The chemical problem at this site was how to cover a largely nonpolar surface, where a helix lies alongside strands, while also satisfying exposed backbone groups and an aspartate at its edge. The target was a luciferase family protein from Deinococcus, possibly a single domain of it, and the binder was a 112-residue nanobody. Nothing was measured at the bench: all structures and effects on binding were predicted by a model.

Target sequence: MNSHKMLSAMTQILQSLARWPGVTLNAHRYGGLGVFVEGQELGQLHDCGLLDVSLTTVDRDVLLKEGRVHPHQTFPESGWVTLPLDGIMDVPLAMKALSMAHARVPHLATLQSIRPQEQR

Starting nanobody: EVQLVESGGGLVQAGGSLRLSCVASGIDISGYFMAWYRQPPGNERDWVATILADVTIYADSVKGRFTVSRDNAKNTLYLQMNSLEPEDTATYYCWDAKNNIWGQGTLVTVSS

Structure prediction before any mutation:
């Protein structure tokens, strides 16, 4: 694997994440960067060029059709997926996956606050 | 052996500035995620900033005040801290993601 191309993909992902409010990059116990928004883990970015993303199984199944997305080896039933980052052509799919995970964080809080079960 | 050594901490008045250094040996820092974390007295270690190549991302609490830079010839990572506040008081640590190695830390105390 060409480390220059992998590095270019990872830097573009980091640059895109820099535009997201509320992102934290927590040091993972076993290395790598945990990507969090408002305390919720969206994924893990590994310096070996792998991106893990936490999705629902429905979102995972949609994304698996893309051909370069794999079920997470350790947590295949949890919706986690793994994407290799071999070059900048992988960045759009990586950001799509992260955006799908991100959409769950604020929308769940918003949906709970506006549920129309009763009048106010 | 991979080793990270932080320096540049000290006592500074609020509104002041400090520049921290992290000298790396045993690894070329230009190709890896490097980061700054800080541990306020009696609290957990908090993320400050991460860099890969020339791309840097910052915690919201330090954006606009702190700048990370790197000198690849000296294998050194810097943290320029401006407009310091008492809440910035902490031990600052450099972290290498590839080897999961931390430096010993350098203490920054910001007095009012």
């Amino acid at each position: 694997m060409n480390s220059h191309k992998m590095l270019s993909a990872m830097t573009q992902i980091l640059q895109s994440l820099a535009r997201w409010p509320g992102v934290t990059l927590n040091a993972h116990r076993y290395g790598g960067l945990g990507v969090f928004v408002e305390g919720q883990e969206l994924g893990q970015l590994h310096d070996c060029g792998l991106l893990d993303v936490s999705l629902t199984t429905v979102d995972r199944d949609v994304l698996l059709k893309e051909g370069r997305v794999h079920p997470h080896q350790t947590f295949p039933e949890s919706g986690w997926v793994t994407l290799p980052l071999d070059g900048i052509m992988d960045v759009p799919l990586a950001m799509k996956a992260l955006s799908m995970a991100h959409a769950r964080v604020p929308h769940l809080a918003t949906l709970q606050s506006i549920r129309p079960q009763e009048q106010r | 052996e991979v080793q990270l050594v932080e320096s540049g901490g000290g006592l500074v008045q609020a509104g002041g500035s400090l520049r921290l250094s992290c000298v790396a040996s045993g690894i070329d820092i230009s190709g890896y995620f490097m980061a700054w974390y800080r541990q306020p007295p009696g609290n957990e270690r908090d993320w400050v900033a991460t860099i890969l190549a020339d791309v840097t991302i910052y915690a919201d609490s330090v954006k606009g005040r702190f700048t990370v830079s790197r000198d690849n010839a000296k294998n050194t990572l810097y943290l320029q801290m401006n407009s310091l506040e008492p809440e910035d008081t902490a031990t600052y640590y450099c972290w290498d993601a590839k080897n999961n190695i931390w430096g010993q830390g350098t203490l920054v105390t910001v007095s009012s």

Residues are numbered sequentially along each chain, not by an antibody convention. In the starting model, the binder's CDR2 residues L52, V55 and I57 lay along the target helix spanning L7 to A18. Binder F33, in CDR1, sat among target M10, L14, L33, L45 and D47. Framework residues Y37, W47 and W102 met the strand from T24 to A27, while CDR3 reached target A27, L33 and the loops around R29 and D47.

A script chose the substitutions, always in the binder. Each design was built on the best design so far, and its changes were kept only if it improved on that design.

## Design 1: positions 33, 57 and 98

Swapping in F33→L, I57→N and K98→R was predicted to leave a far weaker binder. F33 had filled the space between the target's helix and strands, I57 had rested on target L17, A18, V23 and L25, and K98 had met target D47. The variant had no reliable pose. A polar amide in the nonpolar site at 57 was a plausible cause, but the three effects could not be separated.

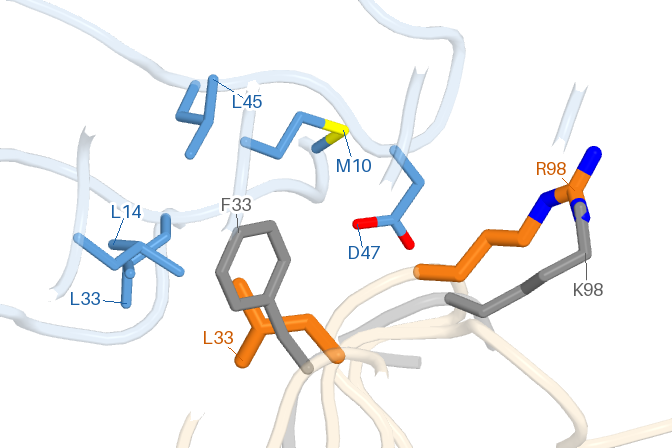
F33→L and K98→R near target M10, L14, L33, L45 and D47, with old side chains gray, new ones orange and target residues blue. The close-ups each come from a single predicted structure, whose polar contacts are dashed; the text goes by what most predictions agree on, which may be fewer bonds.

## Design 2: positions 52 and 100

Under L52→Q and N100→Y, predicted affinity fell sharply, and the binder could not be placed with confidence. L52 had lain against target L7, M10, T11 and L14, a poor setting for glutamine. N100 had hydrogen-bonded to the backbone of target R29, which a much longer tyrosine might not manage. Either change could have been responsible.

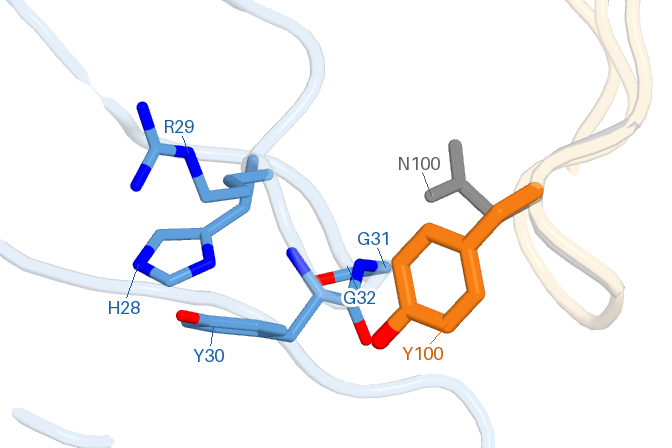
N100→Y, laid onto the earlier pose, beside target H28 to G32.

## Design 3: positions 28, 33 and 57

After D28→T, F33→L and I57→N, the model showed a large loss of affinity. Binder D28 had made no lasting contact with the target. The other two substitutions repeated design 1, and again no dependable pose emerged, which cast suspicion on that pair without distinguishing its members.

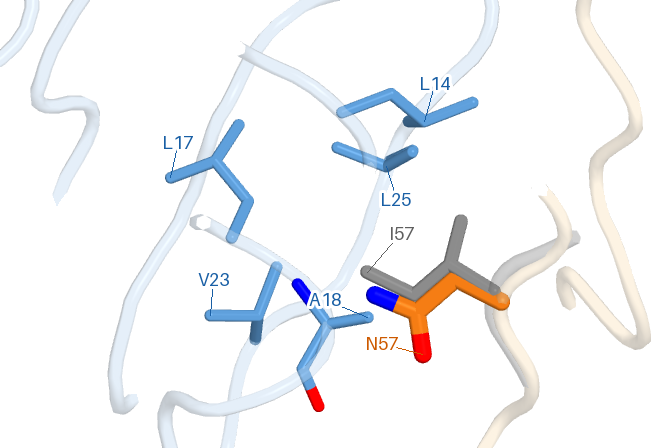
I57→N, laid onto the earlier pose, among target L14, L17, A18, V23 and L25.

## Design 4: positions 32, 57 and 100

Y32→L, I57→V and N100→W were flagged for a large predicted drop in affinity. Binder Y32 had only grazed target D47. Valine offered one carbon less to the nonpolar patch at 57, and tryptophan replaced the compact amide that had bonded to the target's backbone. With the pose unresolved, both remained candidate explanations.

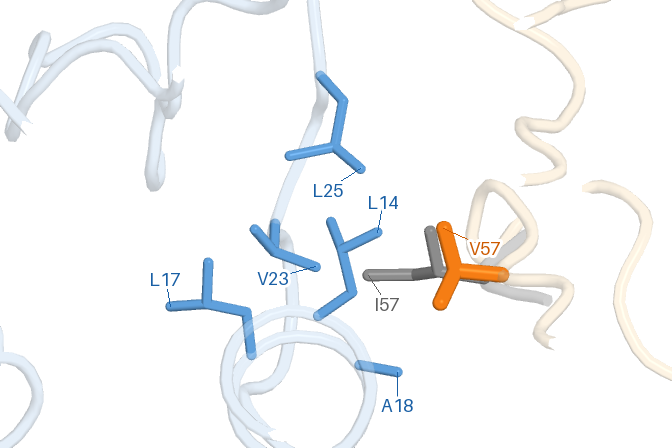
I57→V near target L14, L17, A18, V23 and L25.

## Design 5: positions 51, 52 and 95

For I51→F, L52→F and W95→V, the computed outcome was strongly negative for binding, with no credible complex. I51 had no regular target contact, so any effect there was probably indirect. Phenylalanine at 52 may have been too bulky against the helix, while valine at 95 removed the broad ring that had covered target A27 and L33.

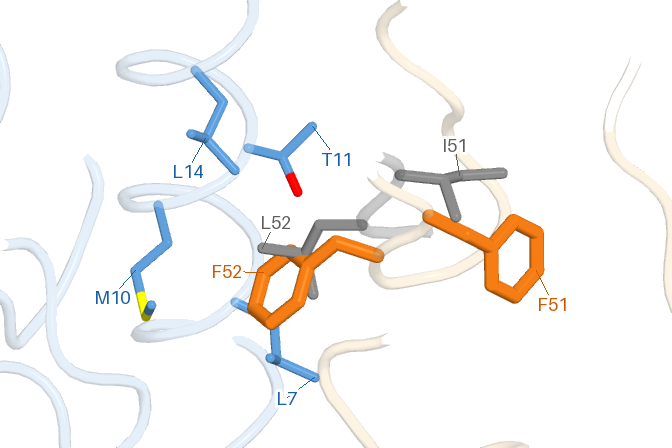
L52→F and I51→F near target L7, M10, T11 and L14.

## Design 6: positions 33, 55 and 57

F33→S, V55→P and I57→V were expected to weaken the complex greatly, and the model settled on no pose. Serine and valine both withdrew nonpolar surface from the interface. Proline, replacing a valine that had touched target T11, L14 and Q15, may also have distorted the CDR2 turn.

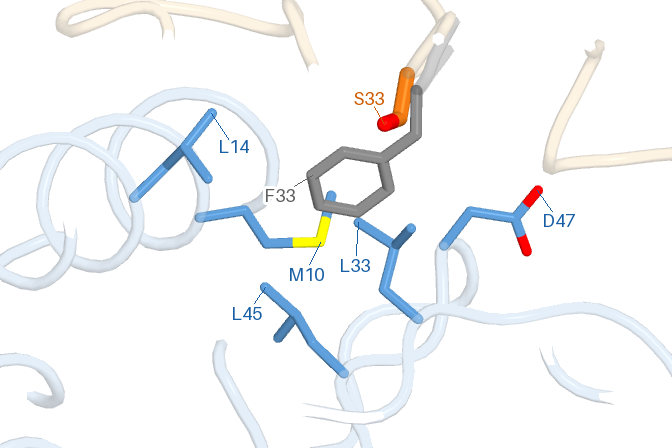
F33→S, laid onto the earlier pose, near target M10, L14, L33, L45 and D47.

## Design 7: position 97

Swapping in A97→L alone gave a much weaker predicted binder. The alanine had brushed target G31, G32 and D47, and the leucine packed on G32. Elsewhere, however, binder F33 lost target L45, L52 lost L7, and I57 lost L25. The added bulk apparently did not fit this version of the interface and shifted the binder.

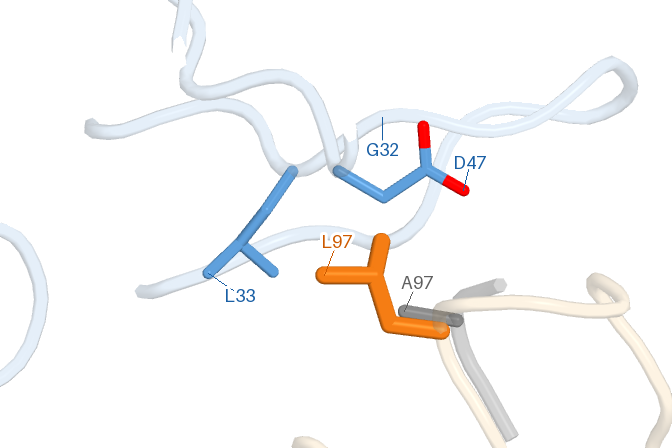
A97→L beside target G32, L33 and D47.

## Design 8: positions 32 and 97

Under Y32→R and A97→H, modelled affinity dropped steeply, and the binding geometry was uncertain. Both original residues had been marginal contacts near target D47. Given design 7, crowding by the larger residue at 97 was a reasonable guess, although the arginine's contribution was unknown.

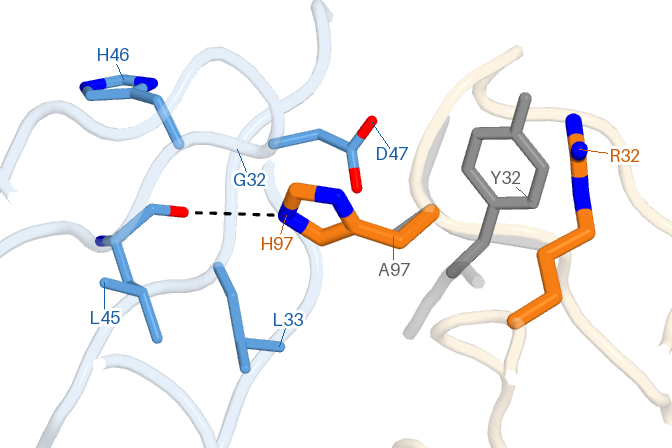
A97→H and Y32→R near target G32, L33, L45, H46 and D47.

## Design 9: positions 31, 53 and 98

After G31→R, A53→L and K98→R, the model showed a gain in affinity, and all three were carried forward. Binder G31 had scarcely reached target L7, whereas R31 made backbone-mediated hydrogen bonds with target N2. L53 packed on target L7 and T11, where alanine had only skimmed T11. R98 formed a salt bridge with target D47, where lysine had offered packing and a backbone hydrogen bond.

Binder Y37 also picked up target N26, while V55 let go of L14. Broader coverage of the helix and better charge pairing both made chemical sense, but no single substitution could claim the gain.

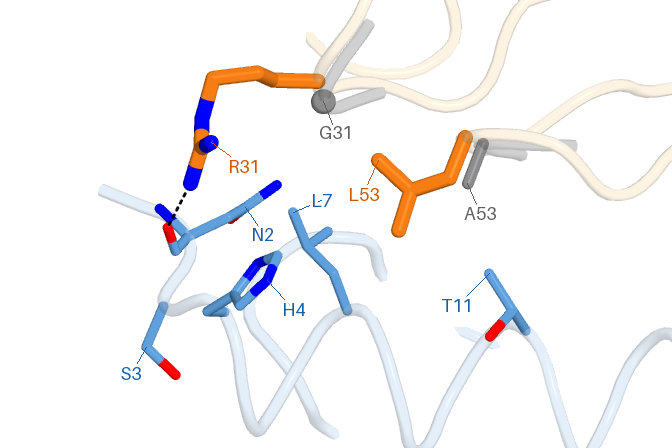
A53→L and G31→R near target N2, S3, H4, L7 and T11.

## Design 10: positions 55 and 95

V55→L and W95→H were flagged for a severe loss of predicted affinity, with no trustworthy pose. Leucine was longer than the valine seated on target T11 and Q15. Histidine was smaller and more polar than the tryptophan over target A27 and L33, so the loss could have come from either site.

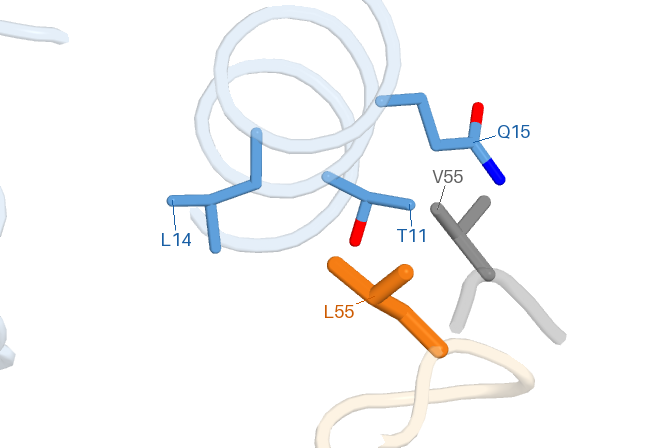
V55→L against target T11, L14 and Q15.

## Design 11: position 97

For A97→L, now on the background of design 9, the computed effect on binding was strongly negative. The alanine had still only brushed target G31, G32 and D47, and this time the leucine variant could not be positioned reliably. The substitutions of design 9 had evidently not made room for it.

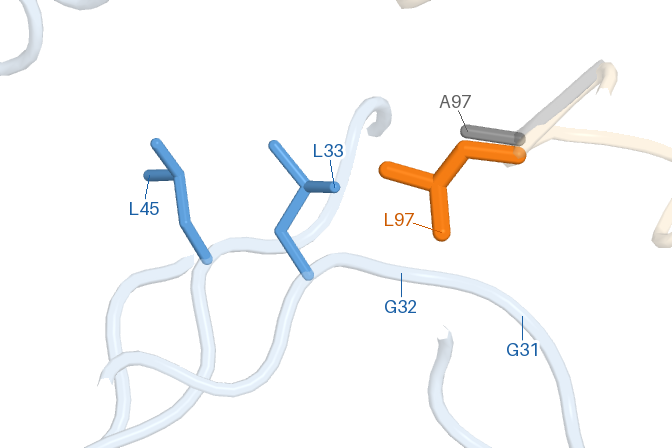
A97→L, laid onto the earlier pose, near target G31, G32, L33 and L45.

## Design 12: positions 32, 33 and 100

Y32→N, F33→E and N100→G were expected to weaken the complex severely, and no convincing pose was found. Binder Y32 had been peripheral. Glutamate at 33 would bring a charge among nonpolar residues and close to target D47, while glycine at 100 had no side chain to offer the R29 backbone. Both were plausible liabilities.

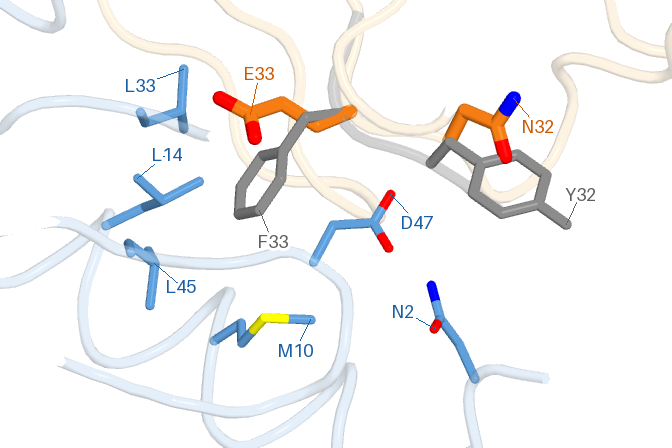
F33→E and Y32→N, laid onto the earlier pose, near target N2, M10, L14, L33, L45 and D47.

## Design 13: position 53

Swapping in L53→I left a far weaker binder in the prediction. Isoleucine packed on target L7 and T11 just as leucine had, so the contacts did not explain the loss. Branching closer to the backbone may have strained the CDR2 turn.

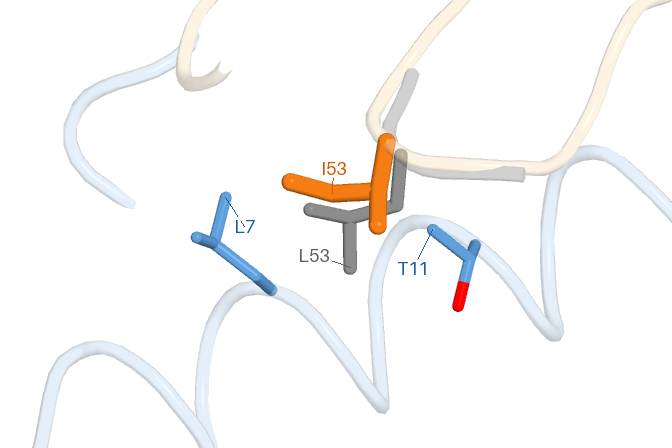
L53→I against target L7 and T11.

## Design 14: position 32

Under Y32→R alone, predicted affinity went up, and this became the best design so far. The tyrosine had grazed target N2 and D47. The arginine only grazed D47, without a salt bridge, but neighbouring binder R31 now packed on target L7. The benefit may have come from a resettled CDR1 or from longer-range attraction to the aspartate. In hindsight, histidine at 97 was the likelier problem in design 8.

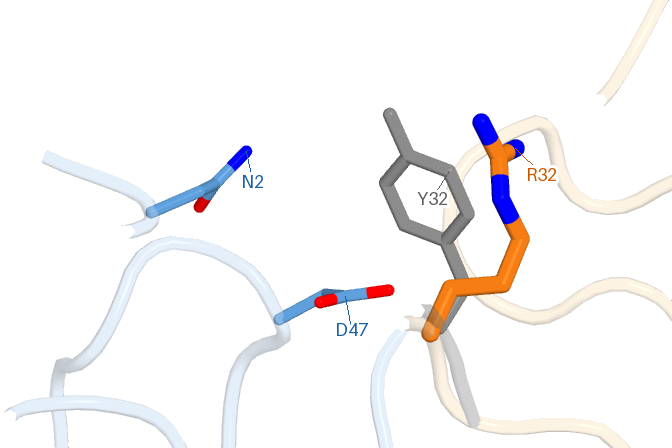
Y32→R near target N2 and D47.

## Design 15: positions 31 and 52

After R31→Y and L52→I, the model showed a large loss of affinity relative to design 14. Tyrosine made only glancing contact with target L7, where arginine had packed. At 52, leucine had covered target L7, M10 and T11, whereas isoleucine met L7 and L14. Binder I57 also traded target L17 for L14, suggesting that CDR2 had shifted on the helix, though either substitution might have caused it.

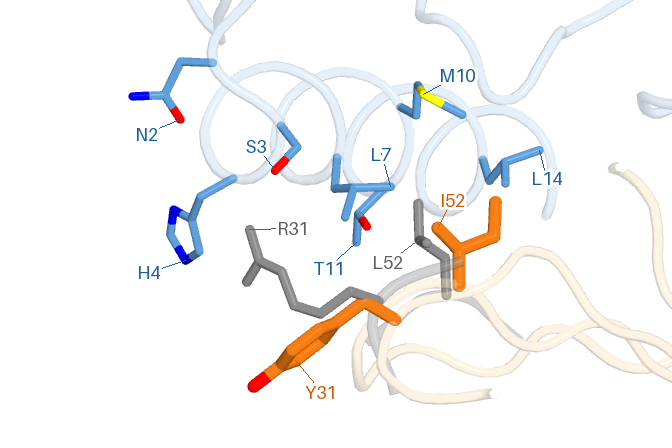
L52→I and R31→Y near target N2, S3, H4, L7, M10, T11 and L14.

## Design 16: positions 95, 97 and 100

W95→F, A97→T and N100→H were flagged for a loss of predicted affinity, milder than the earlier losses. Phenylalanine kept target A27 but lost target L33, as did binder T50, while threonine at 97 now packed on target G32 and L33. Histidine hydrogen-bonded to the backbone of target H28 instead of R29, and packed on R29 instead of G31. The rearranged contacts apparently did not make up for those surrendered.

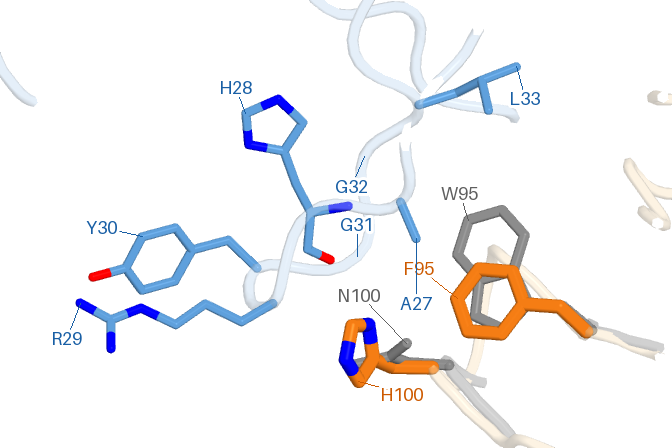
N100→H and W95→F along target A27 to L33.

## Design 17: positions 33 and 97

For F33→L with A97→L, the computed outcome was positive for binding, and both were kept. Of the phenylalanine's partners, target M10, L14, L33, L45 and D47, the new leucine retained only L33. Meanwhile binder L97 packed on target G32 and D47, where alanine had scarcely reached G31 and G32. Binder L52 regained target L14, and T50 lost target L33.

Since A97→L had twice fared badly with F33 present, the smaller residue at 33 probably made room for it. Binder R32 was also new since those attempts, so this coupling remained an inference. The result also pointed toward I57→N in designs 1 and 3, although F33→L was never tried alone.

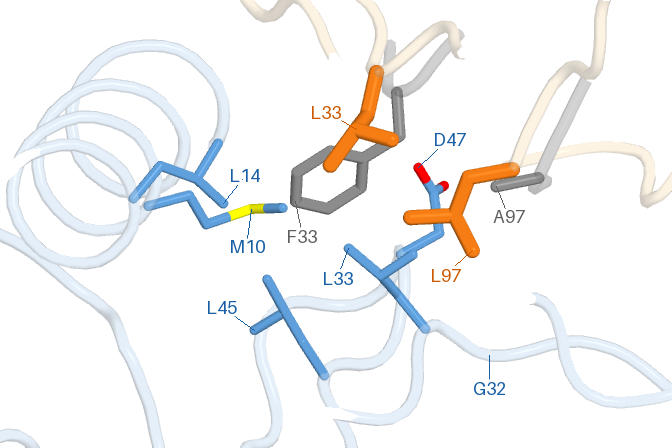
F33→L and A97→L near target M10, L14, G32, L33, L45 and D47.

## Design 18: positions 33, 57 and 100

L33→E, I57→W and N100→V were expected to weaken the complex greatly, and the pose became indeterminate. Glutamate put a charge where the binder's leucine had met target L33. Tryptophan may have overfilled the site on target L17, A18 and L25, and valine's side chain could not hydrogen-bond to the R29 backbone.

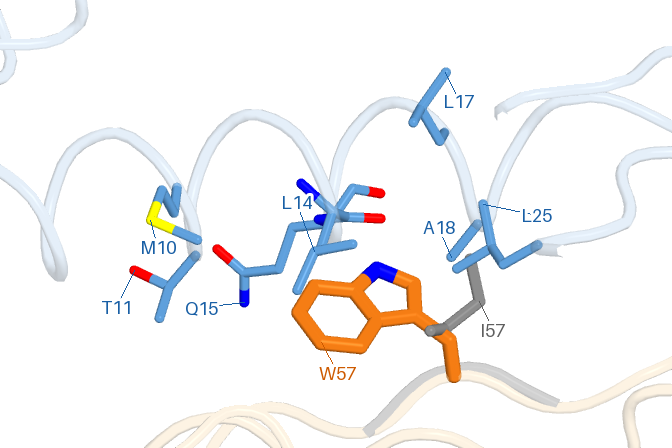
I57→W, laid onto the earlier pose, near target M10, T11, L14, Q15, L17, A18 and L25.

## Design 19: positions 31, 55 and 100

Swapping in R31→H, V55→P and N100→L was predicted to leave a much weaker binder, without a well-defined pose. Histidine shortened the side chain that had reached target L7, proline constrained the turn over target T11 and Q15, and leucine removed the amide facing target R29. Any of these could have contributed.

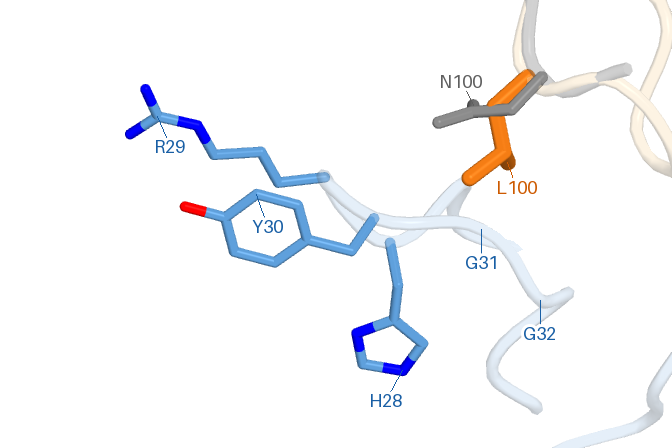
N100→L, laid onto the earlier pose, beside target H28 to G32.

## What this target wants from a binder

Design 17 was the best overall, with a confidently modelled interface and much stronger predicted binding than the start. It carried G31→R, Y32→R, F33→L, A53→L, A97→L and K98→R.

Final nanobody: EVQLVESGGGLVQAGGSLRLSCVASGIDISRRLMAWYRQPPGNERDWVATILLDVTIYADSVKGRFTVSRDNAKNTLYLQMNSLEPEDTATYYCWDLRNNIWGQGTLVTVSS

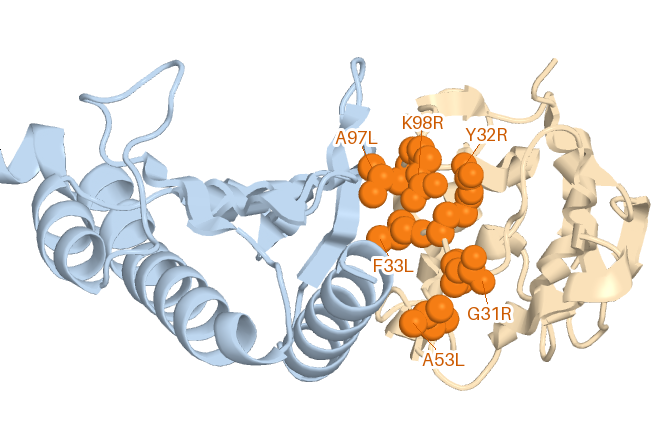
The final complex, with the target pale blue, the binder pale orange and side chains that differ from the start as orange spheres.

Along the target helix, the predictions favored aliphatic side chains of particular shapes: binder L52, L53, V55 and I57, with R31 lying on target L7. Over the strands, they favored W95 on target A27 and L33. The framework was never varied but supplied packing through W47 and W102, and hydrogen bonds to the target's backbone through Y37 and D60.

At the polar edge, they favored binder R98 paired with target D47, R32 nearby, and N100 bonded to the backbone of target R29. Between these regions, leucines at binder 33 and 97 did well as a pair.

The predictions argued against enlarging 97 while keeping F33, and against treating isoleucine as equivalent to leucine at 53. Designs with serine or glutamate at 33, or any replacement at 52, 55, 57, 95 or 100, also fared worse. Those changes always came with others, so they are grounds for caution and do not prove each original residue essential.